User: What surface does this minibinder cover on triphosphoribosyl-dephospho-CoA synthase from Nitrosomonadales?

Target: MRISVQQAYLNACLAELEALKPGNVHIFADGHGMQVQDFILSAEVSAPALCDDQAFGVRSLGQRILDALQATYDKVGCNTNLGIVLLAGPIVQALKEYPQLDLKNGLQQVLQQTTMADASCVYEGIRLVSPAGMGQREEHDISQVPQIDLLEAMRLASAHDTVARQYVDGYETIFSQALPLYRELMARWERPAWALTAVYLYWLSTFPDSHIARKYGAETATSVKQESQAQYKALLAMENPKHAMPALLAWDQALKQQKLNPGTSADLTVITAMCASLTP

Starting binder: MDEVEKFVEDLSKKYNVPLDEVKMLLEKAQERYKSFLENQKDTGIDKETLQKFLLRFVERMTEYAAD

Backbone model:
């Protein structure tokens, strides 16, 4: 492995932003320049906060996640990267604590050894960056202090949250499905941005997007999943993925008109790209 | 610079996109990069990192321009 985990994280965040992702923020939406800038800045400040133990000290998983969310919030003032940080944190921890293991096995060790303190840090981070519409910063107080470790908290959420599912499954879908897809399409197309578009559509086609489900309900998330399956199939059939661009841009517009943002699928795309940089 | 000029030439060959078109994408990236700086307060982002953003933008737009 030649690239640092900090550089792998930063590159993955930028690569995902550069990929065409219907309904999500991407470089083709130049009219959203301020929004793209928020994501770039978030990646820049969260990368050292998540990864740089020289500057931040040796940390538990939960503290690493909280520090990265705090750095982002202090700089940008809104939630741009909660799912990314939640999923990248264990990767960073695994590489630092278990450098002798391959990434998948190191992740399994990190996830199995999570603590109640890790859960407390993560809950604090979530409260810090809570999206508009969760109400005010009302009391999630001492009665919400976790009495369970972080893995178990994720297990409770996993039925309806694809980020939580990765914790429970040891990132299995990433290693056995999304990553091989990315590598196959890189070999086929030699177009990294289009390969990531396909990875994004894979996630959106496989799981109802959790962000859409939370905001609009399960029926809407399932409908978007079904639409994605048709777009995904069409894209994979193409020798030159550029030919899918008109259909994908039309769908991007339709999703944005309905304010449907597959944010969870985008976050999983970042992590797929990060894992690709960190594994053979 | 020689390094940026070589990067642009390499992209043109890699993606089989006319050199003049890649140069125009570089100009567009430079305008976008300038606007990015003007829309930020104190960023703390060093010059080398900002150059990497510019070159990534040029590479991605070249990928999308390729037939």
């Amino acid at each position: 492995m030649r690239i640092s985990v900090q550089q792998a994280y930063l590159n993955a965040c930028l690569a995902e932003l550069e990929a065409l992702k219907p309904g999500n923020v991407h470089i083709f939406a130049d009219g959203h320049g301020m929004q793209v800038q928020d994501f770039i800045l978030s990646a820049e400040v969260s990368a050292p906060a998540l990864c740089d133990d020289q500057a931040f000290g040796v940390r538990s998983l939960g503290q690493r996640i909280l520090d990265a969310l705090q750095a982002t919030y202090d700089k940008v003032g809104c939630n741009t990267n909660l799912g990314i940080v939640l999923l990248a944190g264990p990767i960073v921890q695994a590489l630092k604590e278990y450098p002798q293991l391959d990434l998948k096995n190191g992740l399994q060790q990190v996830l199995q050894q999570t603590t109640m303190a890790d859960a407390s840090c993560v809950y604090e981070g979530i409260r810090l960056v809570s999206p508009a519409g969760m109400g005010q910063r009302e009391e999630h107080d001492i009665s919400q202090v976790p009495q369970i470790d972080l893995l178990e908290a994720m297990r409770l959420a996993s039925a309806h949250d694809t980020v939580a599912r990765q914790y429970v499954d040891g990132y299995e879908t990433i290693f056995s499905q999304a990553l091989p897809l990315y590598r196959e399409l890189m070999a086929r197309w030699e177009r990294p941005a289009w390969a990531l578009t396909a990875v994004y559509l894979y996630w959106l086609s496989t799981f109802p997007d959790s962000h859409i489900a939370r905001k609009y309900g399960a029926e809407t998330a399932t409908s978007v999943k079904q639409e994605s399956q048709a777009q995904y199939k069409a894209l994979l059939a193409m020798e030159n993925p550029k030919h899918a661009m008109p259909a994908l841009l039309a769908w991007d517009q339709a999703l944005k008109q309905q304010k449907l943002n597959p944010g969870t699928s985008a976050d999983l795309t970042v992590i797929t790209a990060m894992c690709a940089s960190l594994t053979p | 610079m020689d390094e940026v000029e070589k990067f642009v030439e390499d992209l043109s060959k890699k993606y089989n996109v006319p050199l003049d078109e890649v140069k125009m994408l570089l100009e567009k990236a430079q305008e976008r990069y300038k606007s990015f700086l003007e829309n930020q307060k104190d960023t703390g982002i060093d010059k080398e990192t900002l150059q990497k953003f510019l070159l990534r933008f040029v590479e991605r737009m070249t990928e999308y321009a390729a037939d």

Expert: It covers several helices and adjoining loops, where hydrophobic side chains lie among charged ones. All structures and shifts in binding described here are computed, not measured.

User: Binder F53, in helix 3, rests against target L14 and I40. Does F53Y bring stronger predicted binding than the starting design?

Expert: Yes, stronger binding is predicted, and this variant becomes the running best. Y53 keeps both contacts and hydrogen-bonds to target E44. Its hydroxyl probably helps by reaching a polar partner beside the hydrophobic patch.

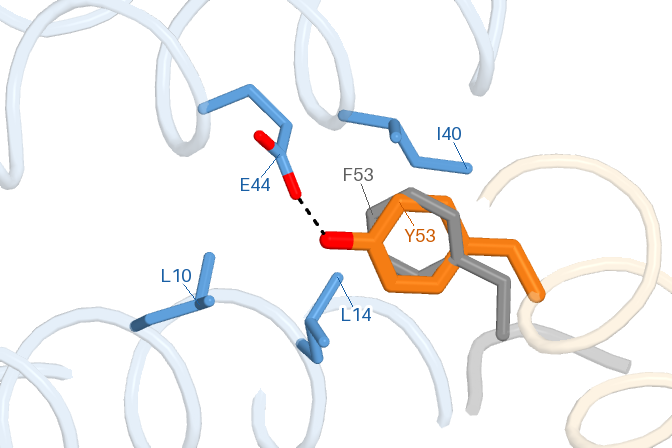
F53Y beside target L14, I40 and E44, with the old side chain gray, the new orange and target residues blue. The close-ups each come from a single predicted structure, whose polar contacts are dashed; the text goes by what most predictions agree on, which may be fewer bonds.

User: Binder F36 touches target Q37 and I40, R56 and R60 form salt bridges with target E18, and M61 touches target I27. Do F36Y, R56K, R60D and M61L together make the modelled association less stable?

Expert: Yes, much less stable, and no reliable bound arrangement emerges. D60 may repel target E18, but its effect is not isolated.

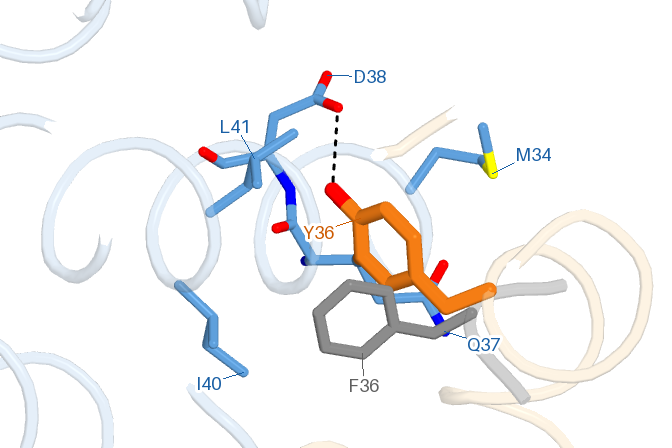
F36Y beside target Q37, I40 and L41.

User: Binder E63 only grazes target E190, R191 and P192. Is the predicted effect of E63Y on affinity positive, negative or null?

Expert: Strongly negative. Y63 lies against target R191 and W194, while binder Y64 loses contact with target A193. A bulky ring here may disturb its neighbor's fit.

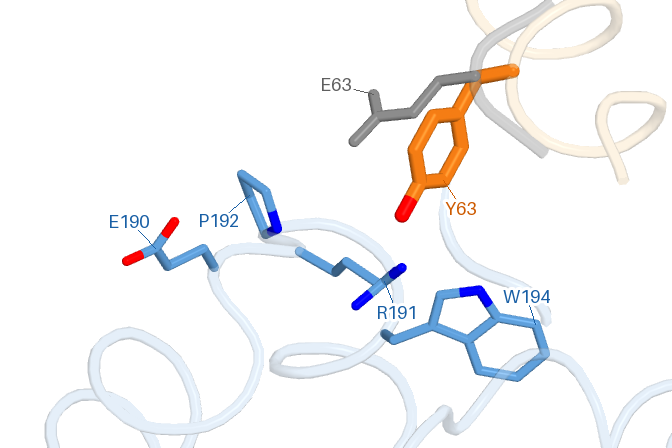
E63Y beside target E190, R191, P192 and W194.

User: Binder Y64 sits among target F28, A193, W194 and M245, hydrogen-bonding to the backbone of E18 and L20. Is Y64W likely to harm binding?

Expert: Yes, it is predicted to be very harmful. W64 still touches target F28, W194 and M245 but loses the backbone bonds. The pocket seems to suit tyrosine's shape and hydroxyl.

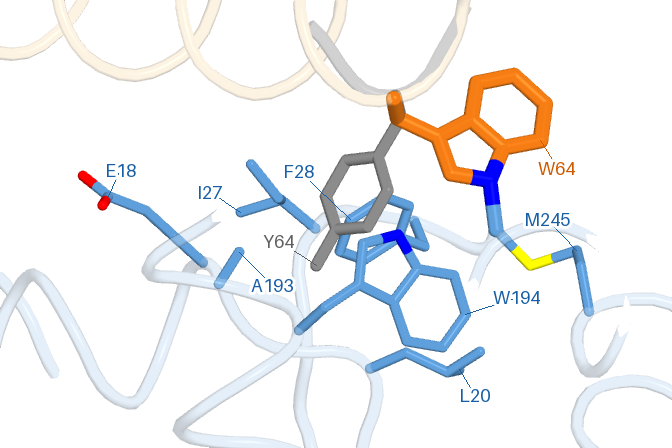
Y64W beside target E18, L20, F28 and W194.

User: Binder I45 touches target L41 and E44, F57 touches target I27, and Y53 and Y64 make the hydrogen bonds described. Do I45K, Y53K, F57W and Y64F strengthen predicted binding over the running best?

Expert: No, it weakens greatly. K45 has no lasting contact, K53 pairs with target E44, and W57 extends to target V36 and I40. F64 stays in the pocket without the hydroxyl's bonds, one plausible cause among several.

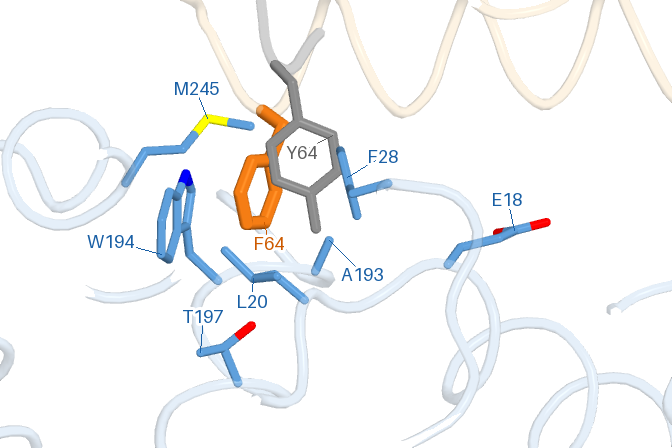
Y64F beside target E18, L20, F28 and W194.

User: Binder A65 hydrogen-bonds through its backbone to target K242. Does A65V make the computed association less stable?

Expert: No, it becomes more stable, and the change is carried forward. V65 keeps that bond, while binder M61 gains contact with target F28 and binder E63 with target P192, though some bonds to target E18 disappear. Valine may reseat the helix end, but its own contacts don't explain the gain.

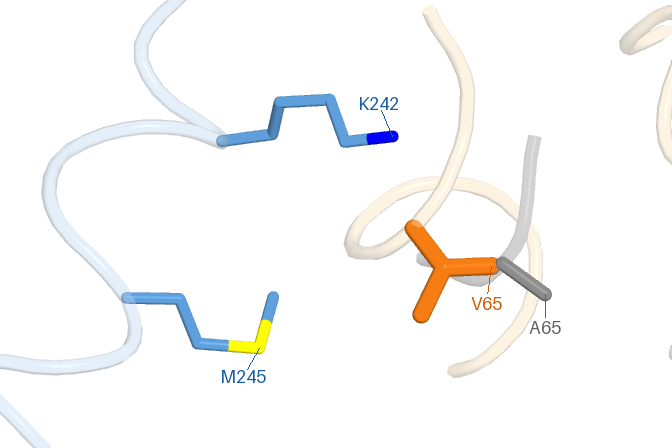
A65V beside target K242 and M245.

User: Binder F36 now touches target Q37, I40 and L41, while binder K28, L37 and E59 have no persistent target partners. How do K28M, F36L, L37F and E59D together affect predicted affinity?

Expert: Positively, making this the running best. L36 keeps the same partners, the other three still make no lasting contact, and binder R60 regains its salt bridge with target E18. Leucine may fit better, or the binder's helices may settle differently, but no single change can take the credit.

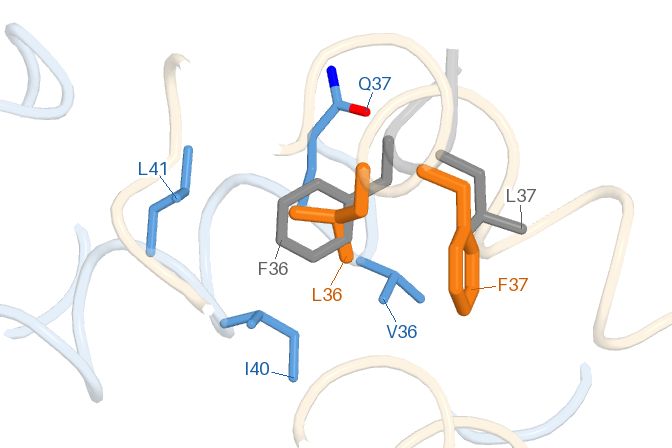
F36L and L37F with target V36, Q37, I40 and L41.

User: Binder R56 forms a salt bridge with target E18. Is R56K expected to harm binding?

Expert: No, it is likely neutral, and the running best keeps R56. K56 only brushes target E18, and binder R60 loses its bridge too, suggesting these charge pairs are dispensable.

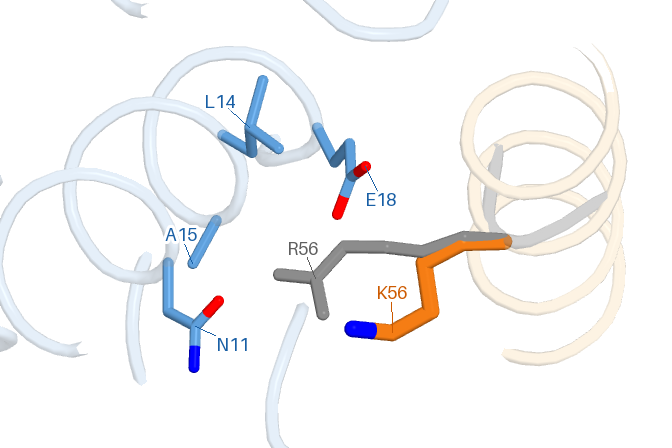
R56K beside target N11, L14, A15 and E18.

User: Binder R32 bonds to target D30 and the backbone of H26 and I27. Binder T49 grazes target E44, R60 pairs with target E18, and Y64 fills its pocket. Do R32A, T49I, R60W and Y64R give stronger predicted binding?

Expert: No, it weakens sharply, and the binder cannot be placed with confidence. Removing both R32's polar group and Y64's ring may be responsible.

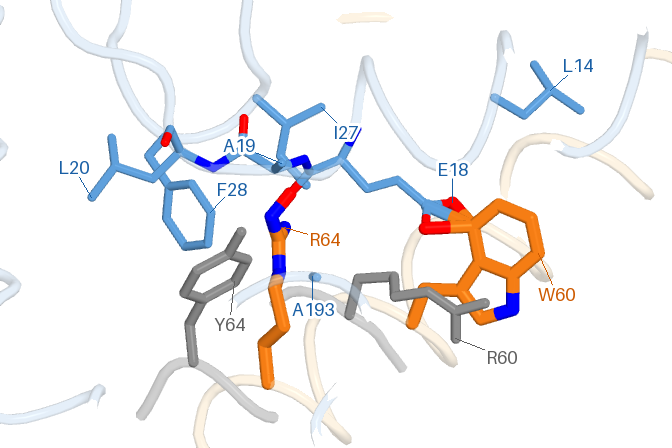
Y64R and R60W with target E18, L20, I27 and F28.

User: Binder Y53 bonds to target E44, R56 to target E18, Y64 to target L20, A193, W194 and T197, and A66's backbone to target R191. Do Y53F, R56V, Y64F and A66E destabilize the modelled association?

Expert: Yes, severely. E66 keeps its backbone bond, but V56 loses contact, F53 touches only target I40, and F64 hydrogen-bonds only through its backbone. Losing both hydroxyls probably contributes.

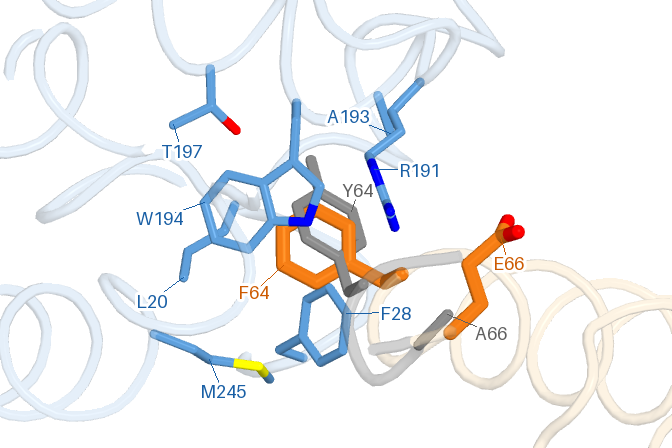
Y64F and A66E with target L20, R191, W194 and T197.

User: Binder T49 scarcely reaches target E44. Is the computed effect of T49F on affinity positive, negative or null?

Expert: Strongly negative. F49 presses against target L14 and E44, but binder L36 loses target I40 and L41, and binder R32 loses target V36. The ring may wedge helix 2 away from the surface.

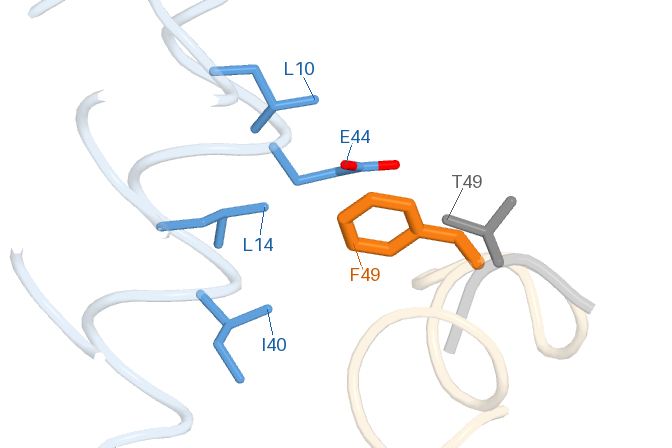
T49F beside target L10, L14, I40 and E44.

User: Binder F57 touches target E18, I27 and V36, and M61 touches target I27 and F28. Binder R60 and A66 bond to target E18 and R191, respectively. Are F57Y, R60L, M61L and A66S likely to harm binding?

Expert: Yes, a large loss is predicted. Y57 retains only target I27, L60 cannot form a salt bridge, and S66 loses the backbone bond, while L61 keeps its partners. Poorer packing may matter, though the causes cannot be separated.

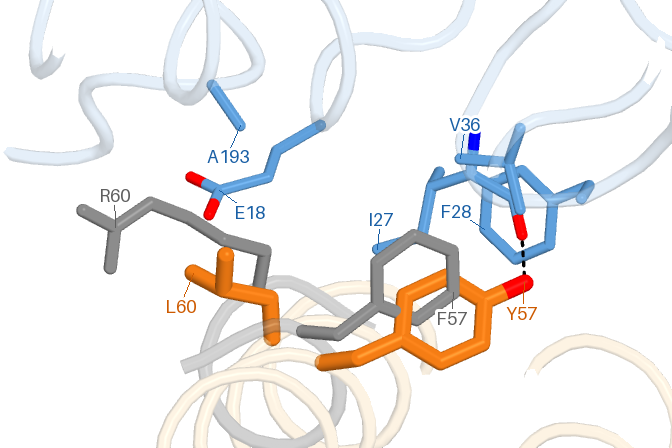
F57Y and R60L with target E18, I27 and V36.

User: Binder T43 contacts target L41 and K75, and E63 now bonds to the backbone of target A193 and W194. Binder V65 and D67 bond to target K242, with D67 also holding target R191. Do T43Y, E63W, V65E and D67Y strengthen predicted binding?

Expert: No, it becomes far weaker. E65 keeps its bond, but Y43 and W63 pack without hydrogen bonds, and Y67 hardly reaches the target. Trading polar links for bulky rings probably suits these sites poorly.

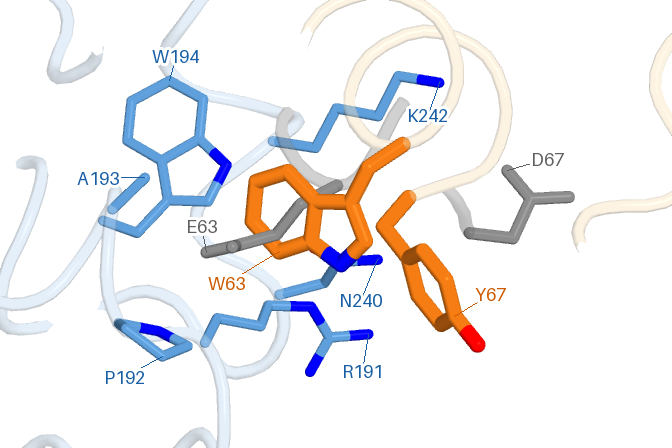
E63W and D67Y with target R191, A193, W194 and K242.

User: Binder D67 has a salt bridge to target K242. Does D67N alone make the modelled association less stable?

Expert: No, stability is about the same, and D67 stays. N67 hydrogen-bonds to target K242 and keeps the backbone bond to target R191, so a neutral polar group appears sufficient.

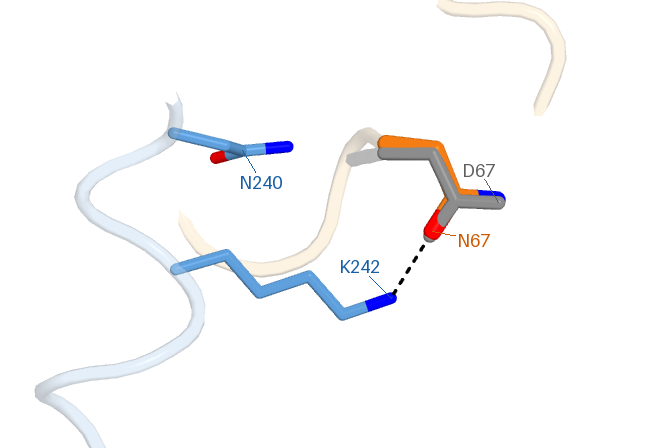
D67N beside target N240 and K242.

User: Binder I45, in a loop, leans on target E44. What effect does I45R have on predicted affinity?

Expert: A negative one. R45 adds a salt bridge with target E44, but binder T43 loses its backbone bond to target K75. The new pair may not repay the cost of rearranging the loop.

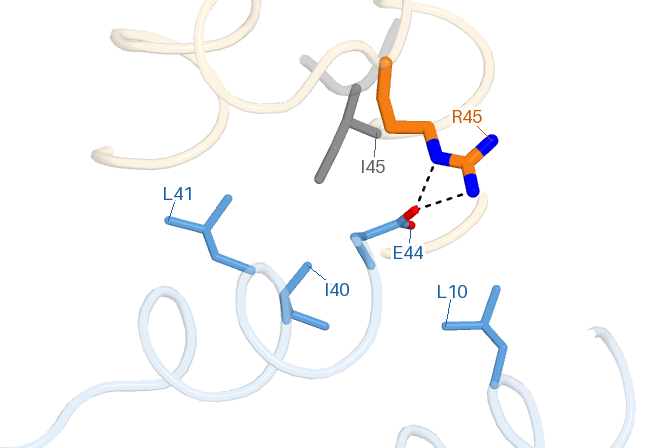
I45R beside target L10, I40, L41 and E44.

User: Which design is best overall?

Expert: The variant carrying K28M, F36L, L37F, F53Y, E59D and A65V. Its interface is confidently modelled, and it is predicted to bind far better than the start.

Its sequence: MDEVEKFVEDLSKKYNVPLDEVKMLLEMAQERYKSLFENQKDTGIDKETLQKYLLRFVDRMTEYVAD

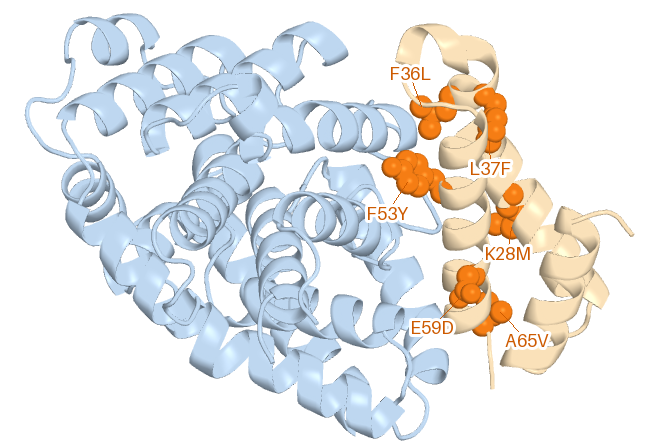
The final complex, with the target pale blue, the binder pale orange and side chains that differ from the start as orange spheres.

User: What does this target want from a binder?

Expert: The predictions favor two tyrosines on binder helix 3, each combining packing with hydrogen bonding. Y64 fills the pocket around target L20, F28 and W194, while Y53 spans target L14, I40 and E44.

In the favored design, hydrophobic binder residues L36, F57 and M61 cover target I27, F28, V36, I40 and L41, and valine is preferred to alanine at binder position 65. Binder R32 holds the target loop around D30, and binder E63 accepts hydrogen bonds from the target backbone. Binder R56 and R60 face target E18, although lysine serves at 56, as asparagine does at 67.

The predictions disfavor replacing binder Y64, placing aromatic rings at 49 or 63, and putting a long positive side chain at 45. A new contact seems to be worth little when it unseats those already there.